# A helical minibinder against a Thermotogota flavodoxin-like domain

Target, a flavodoxin-like domain-containing protein from Thermotogota: MKTCILYAGKYGTTEHIAKMIQSKLGNDAVLINLTDQKKPDISAAERVVIGSGVYMGKARKEVRHFCKTRASELSSKRTALYLCCMENVEAEVEKYFQKAFPEAVLSKAIVHRRFPGALVRSQKEGWMTRAMFERMRQTNAERKEPVEQWVAAFVETITR

Starting binder, 63 residues: SKKRDERRFKKFMKLFSALIDLGMSNQKLLDLVDEFNKVIKSGSDKKFKKFMKKVEKLVRELQ

A model of the two together, with the target as the first chain:
Amino acid sequence: MKTCILYAGKYGTTEHIAKMIQSKLGNDAVLINLTDQKKPDISAAERVVIGSGVYMGKARKEVRHFCKTRASELSSKRTALYLCCMENVEAEVEKYFQKAFPEAVLSKAIVHRRFPGALVRSQKEGWMTRAMFERMRQTNAERKEPVEQWVAAFVETITR
Amino acid sequence: SKKRDERRFKKFMKLFSALIDLGMSNQKLLDLVDEFNKVIKSGSDKKFKKFMKKVEKLVRELQ
Repeated sequence: MKTCILYAGKYGTTEHIAKMIQSKLGNDAVLINLTDQKKPDISAAERVVIGSGVYMGKARKEVRHFCKTRASELSSKRTALYLCCMENVEAEVEKYFQKAFPEAVLSKAIVHRRFPGALVRSQKEGWMTRAMFERMRQTNAERKEPVEQWVAAFVETITR
Repeated sequence: SKKRDERRFKKFMKLFSALIDLGMSNQKLLDLVDEFNKVIKSGSDKKFKKFMKKVEKLVRELQ
């Protein structure tokens, strides 16, 4: 089954999850970063996975815009959704999904799942951000969660 | 300027540390980091004052 994995994220975690999904789906899965390719041709895809990081309480604008403008096209495809965030309270995570995806897209998706976020640093992060993240790490901000198991379950669900 | 940004960071960092000690969720703390960086990058005194009032209110609400 031809699959497009569409993603956008600030800290690299969303891309990492997308690559893990691609690895488990195999050769028929193509990665598309919406920050690089804003109007991807998904006409040949039978399945579409859409993933985003959460930034300032919102999914990435590229993902929000794509889902809003392409909702009709997505309705004819098998869709699955994920968000990468540090929120782990189920009711709060559900609020993030409702804000991120149009109801038409969210309600039709085969599955939507939260994956862990991380305090991932690029070499270009300023000293202020490093200091704030260091202070957060003193509270064990980056929990160790079984990401590989969660990705495997997600892929199993969408391949049924 | 660098001196202005350092003064603003010191003010914010006191409140940020208080929010951590008061148990604010890690996702909300991360969102404040991102908002602080955006506000500092803007260079706007008005935006910084508004942001700091928001953060001060969050501290009061958690106490």

Binder helix 1 lay along the target's helical stretch from W127 to T139, which was rich in methionine. Binder helix 2 shared that surface and reached the target loops carrying K10, Y11, Y55, M56, M86 and E87. All structures and outcomes here came from model predictions, and none from experiment. Each design was built on the incumbent, the best design so far, and compared with it.

## Along binder helix 2

For S25→D with L29→S, predicted binding to the target was higher. Position 29 still touched target M136 with its smaller side chain, while loop position 25 lost its faint contact with target E87. Binder Q27 gained a hydrogen bond to the target's E87 backbone, and binder L30 reached target Y55. The helix may have settled more closely, though this design could not separate the mutations. It became the incumbent.

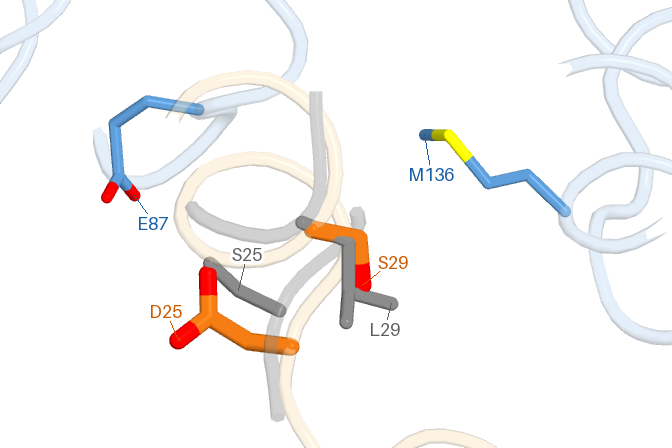
L29→S and S25→D near target E87 and M136, with old side chains gray, new ones orange and target residues blue. Dashes in these pictures mark polar contacts in a single prediction; the text goes by what most predictions agree on, which may be fewer bonds.

The E35→D variant reduced predicted binding. Binder E35 had only grazed target M56, and the shorter aspartate made no lasting contact. So small a change explained the drop poorly, and E35 stayed.

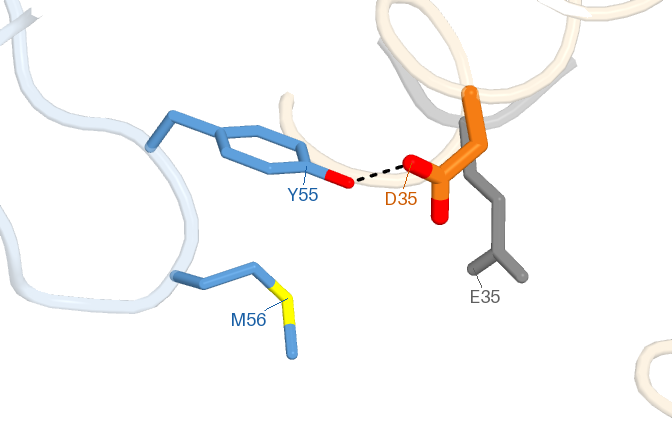
E35→D beside target Y55 and M56.

Introducing D31→L and N37→F sharply lowered predicted affinity and left the binder's placement uncertain. Binder D31 had hydrogen-bonded to the backbone of target M56, and binder N37 to target Y11 and T129. Neither hydrophobic replacement could supply those bonds, a plausible reason for the loss. Both were discarded.

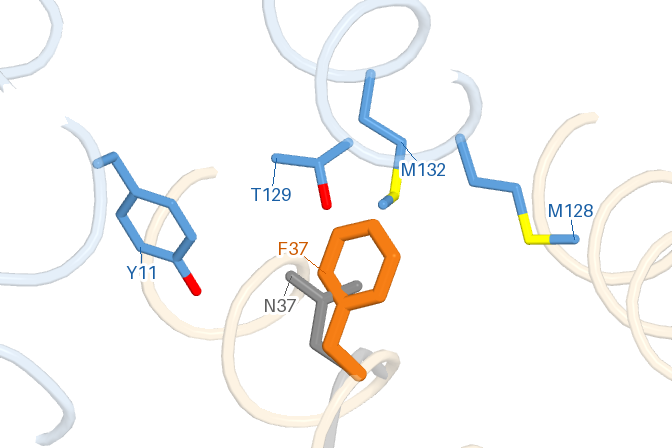
N37→F with target Y11, M128, T129 and M132, the variant laid onto the earlier design's pose.

After S29→L, the computed affinity was lower. Leucine touched target M136 as serine had, but binder Q27 lost its bonds to the backbone of target V54 and E87, and binder L30 left target Y55. This lone reversal showed that serine contributed to the earlier gain, perhaps by letting the helix approach those residues. S29 was retained.

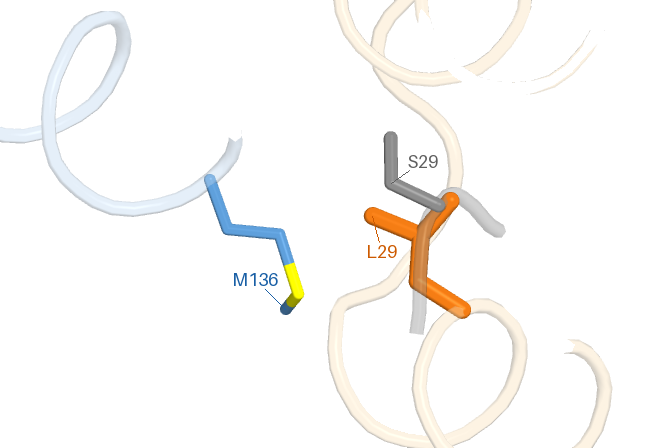
S29→L against target M136.

For N26→P, modelled binding was higher. At the start of helix 2, proline kept asparagine's contact with target M86 and added one with target R143. Proline often suits a helix's first turn, where its ring can steady the backbone while offering a nonpolar surface. P26 joined the incumbent.

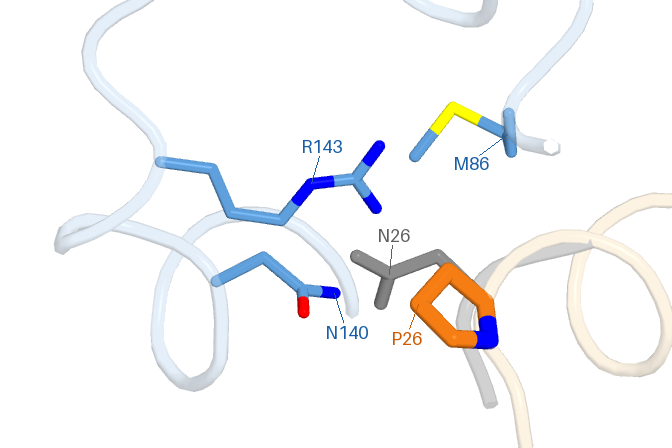
N26→P among target M86, N140 and R143.

Pairing E35→D with L62→A did essentially nothing to predicted binding. Position 35 again lost its glancing touch on target M56, and position 62, in helix 3, lay outside the interface with either residue. The contacts did not explain why D35 cost something earlier but this pair did not. The incumbent stood.

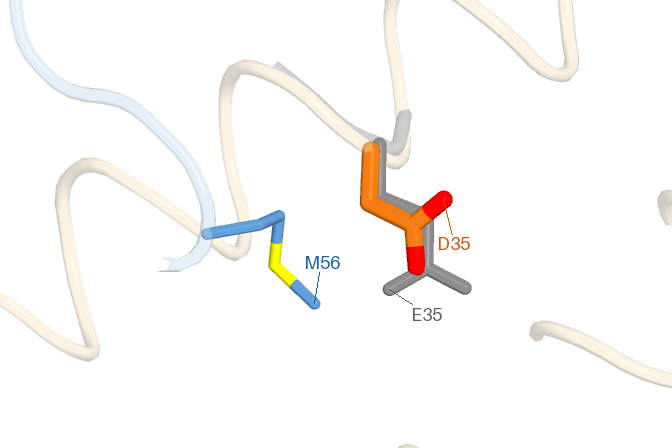
E35→D near target M56.

## The face against target M132 and M136

Introducing M13→Q and S29→L greatly lowered predicted affinity. Binder M13, in helix 1, had rested on target M132 and R135, whereas the polar glutamine only brushed target A131. L29 still met target M136, and binder L30 again lost target Y55. Leucine alone had been less damaging in an earlier background, so losing the methionine's packing probably added to the cost. Neither was kept.

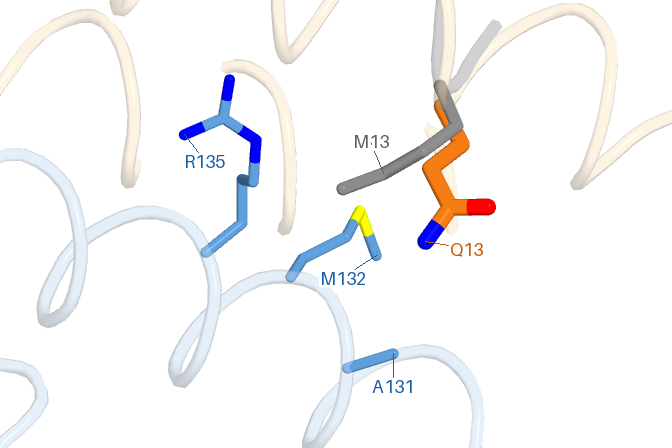
M13→Q with target A131, M132 and R135.

After F12→R and K38→H, the expected affinity was far lower, and no reliable complex emerged. Binder F12 had lain against target M132, a nonpolar partner poorly suited to arginine. Replacing binder K38 might have eased repulsion from target K10, but no benefit was visible in this combination. The pair was dropped.

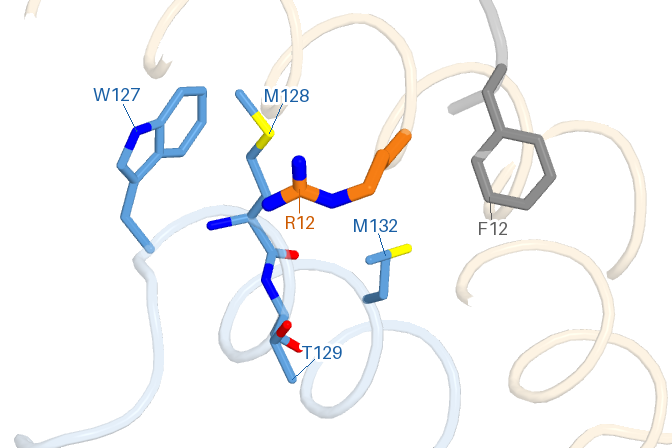
F12→R with target W127, M128, T129 and M132, the variant laid onto the earlier design's pose.

For S29→Y, predicted binding was much lower. Tyrosine kept the contact with target M136 and also touched and hydrogen-bonded to target T139, but binder V33 came away from target F133. As with leucine, added bulk seemed to disturb packing elsewhere on helix 2, outweighing the new contacts. Serine remained.

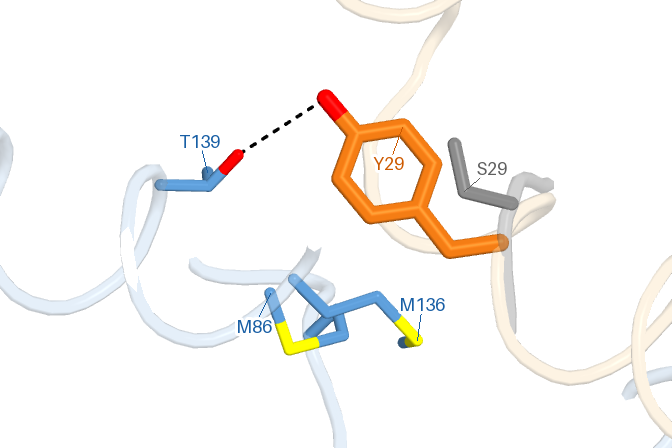
S29→Y among target M86, M136 and T139.

## Target loops and the helical stretch opposite

The Q27→S variant greatly reduced modelled binding. Binder Q27 had hydrogen-bonded to the backbone of target V54, M86 and E87, and lain against M86 and E87. Serine kept only the bond to E87, and binder D34 lost contact with target Y55. Glutamine's length and amide apparently bridged a gap that serine could not span, so it stayed.

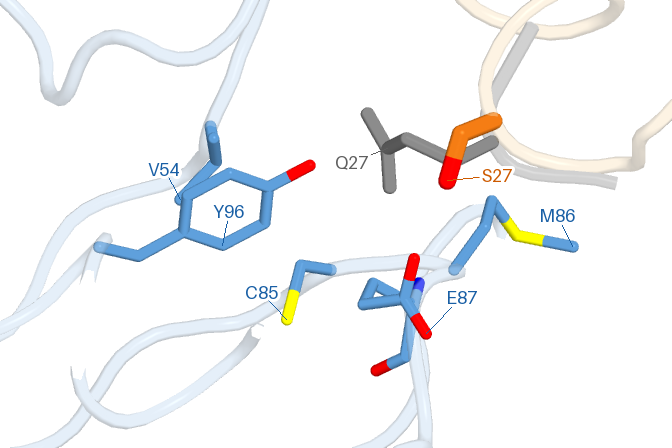
Q27→S with target V54, C85, M86, E87 and Y96.

Introducing F9→H into helix 1 steeply lowered predicted affinity. Histidine touched target W127, M128 and M132 just as phenylalanine had, and even added a hydrogen bond to the M128 backbone. The contacts alone did not account for the loss, but burying a polar ring in this oily patch may have been costly. F9 was retained.

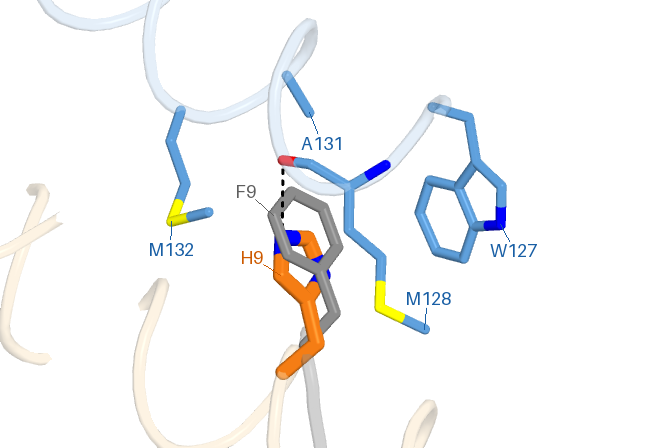
F9→H against target W127, M128, A131 and M132.

After I20→V and E56→Q, the computed affinity was higher. Binder I20, in helix 1, had touched target R135 and T139, while the smaller valine sat against target M136 and T139. Binder position 56, in helix 3, made no steady contact either way. A closer fit at position 20 was plausible, but removing a negative charge could also have mattered. Both were carried into the new incumbent.

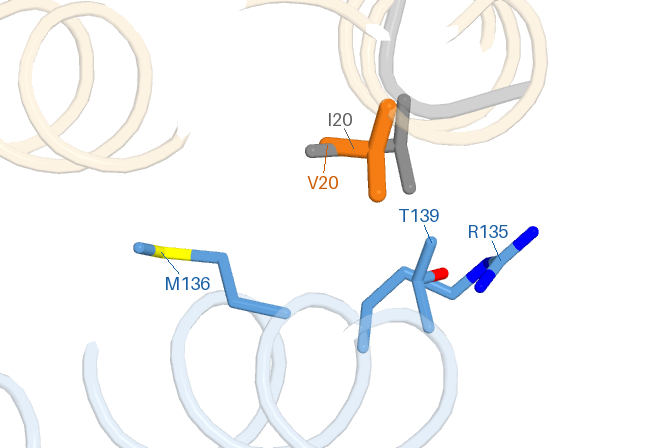
I20→V beside target R135, M136 and T139.

## Around the turn between helices 1 and 2

For P26→N with D31→K, predicted binding was far lower. Proline had contacted target M86, N140 and R143, whereas asparagine met target M136 instead. Lysine lost aspartate's hold on target M56, and binder Q27 lost its bonds to the backbone of target V54 and M86. Helix 2 appeared to have shifted, with either mutation a possible cause. The incumbent was unchanged.

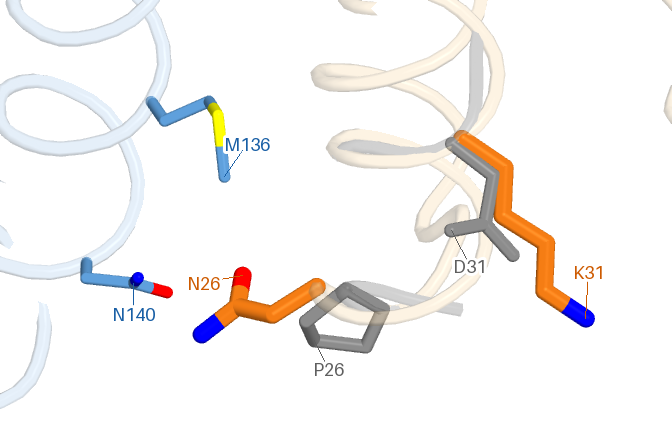
P26→N and D31→K with target M136 and N140, the old binder laid onto the new pose.

Combining P26→E with L30→K cut predicted binding severely and gave no trustworthy placement. Binder L30 had nestled among target Y55, M86 and F133, and binder P26 had also lain on M86. Putting charges against these largely nonpolar surfaces was probably unfavorable, though the blame could not be divided. Both were rejected.

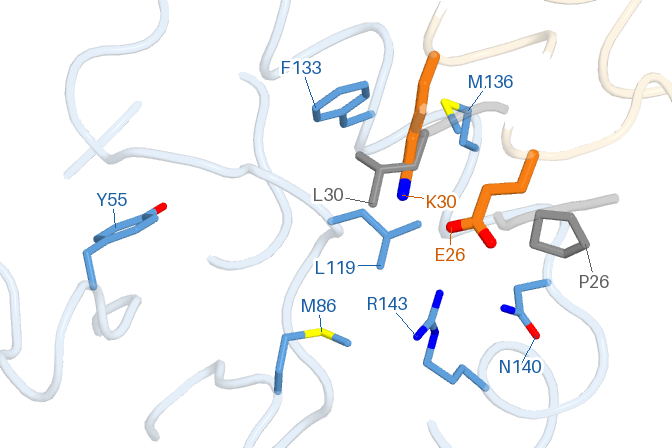
L30→K and P26→E with target Y55, M86, L119, F133, M136, N140 and R143.

Introducing Q27→R and L30→H greatly lowered expected affinity, again without a dependable pose. Arginine was longer than glutamine and lacked its hydrogen-bond acceptor, so it may not have fitted the same stretch of target backbone. Histidine brought polarity into leucine's hydrophobic niche. Neither was carried forward.

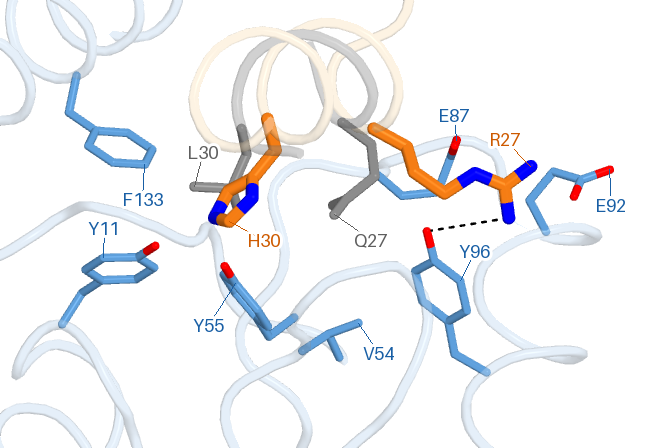
L30→H and Q27→R with target Y11, V54, Y55, E87, E92, Y96 and F133.

After S17→D and D25→N, the predicted affinity was lower. In helix 1, D17 turned a faint contact with target R135 into a salt bridge and a backbone hydrogen bond, while N25 removed a like charge near target E87. However, binder V20 lost target T139, and binder P26 lost target N140. That packing may have been worth more than the improved charge pairing, and the incumbent stood.

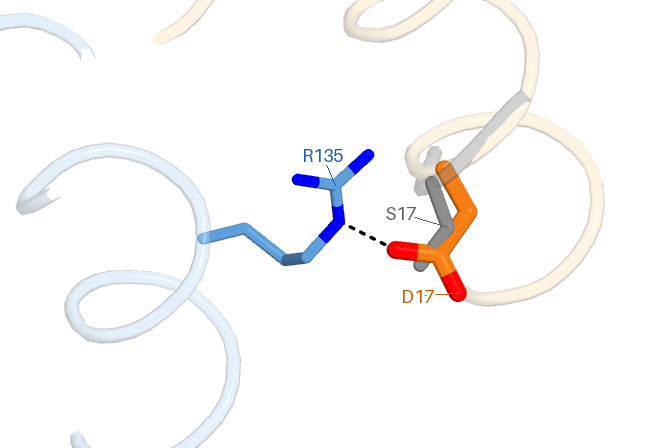
S17→D beside target R135.

For S29→H, modelled binding was much lower. Histidine still touched target M136, and binder L30 now did too, but binder P26 lost target N140. Like leucine and tyrosine, it seemed too large to leave the neighboring contacts undisturbed. S29 stayed.

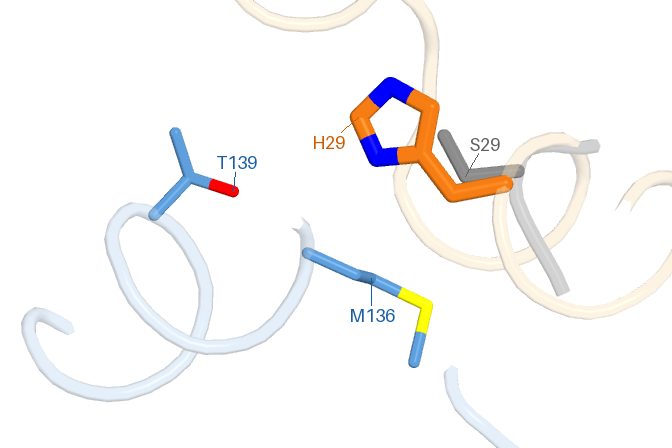
S29→H near target M136 and T139.

## What this target wants from a binder

The best design carried I20→V, S25→D, N26→P, L29→S and E56→Q. Its interface was confidently modelled, and its predicted binding was far better than that of the starting binder.

Best design: SKKRDERRFKKFMKLFSALVDLGMDPQKSLDLVDEFNKVIKSGSDKKFKKFMKKVQKLVRELQ

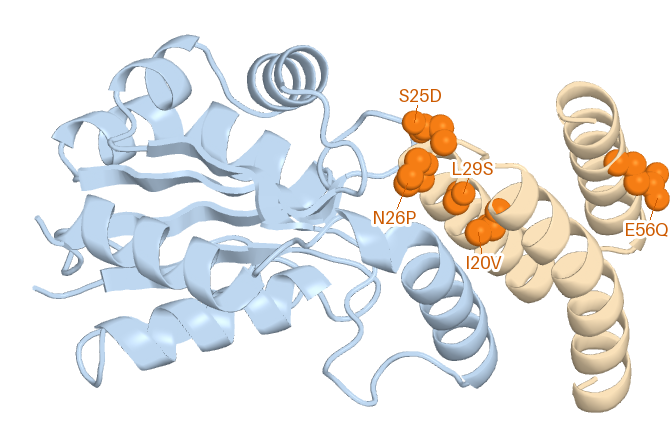
The whole final complex, with the target pale blue, the binder pale orange and side chains that differ from the start as orange spheres.

The predictions favored a hydrophobic face over the target's W127, M128, M132, F133 and M136. Binder F9, F12, M13, F16, V20, L30, V33 and F36 supplied it, although F16, V33 and F36 were never varied. Near the start of helix 2, they favored proline at 26 against target M86 and a small serine at 29 against target M136.

Polar side chains belonged where they met specific partners. Binder Q27 reached the backbone of target V54, M86 and E87, D31 that of target M56, and N37 reached target Y11 and T129. Binder D21 and D34, also never varied, formed salt bridges with target R135 and K10, respectively.

The predictions argued against bulk at 29, a short side chain at 27 and a polar ring at 9. On the weaker evidence of paired mutations, they also disfavored polar or charged residues at 12, 13 and 30, and giving up the hydrogen bonds at 31 and 37. An added hydrogen bond or salt bridge was no assurance of better predicted binding when it came with poorer packing or a polar group in the hydrophobic face.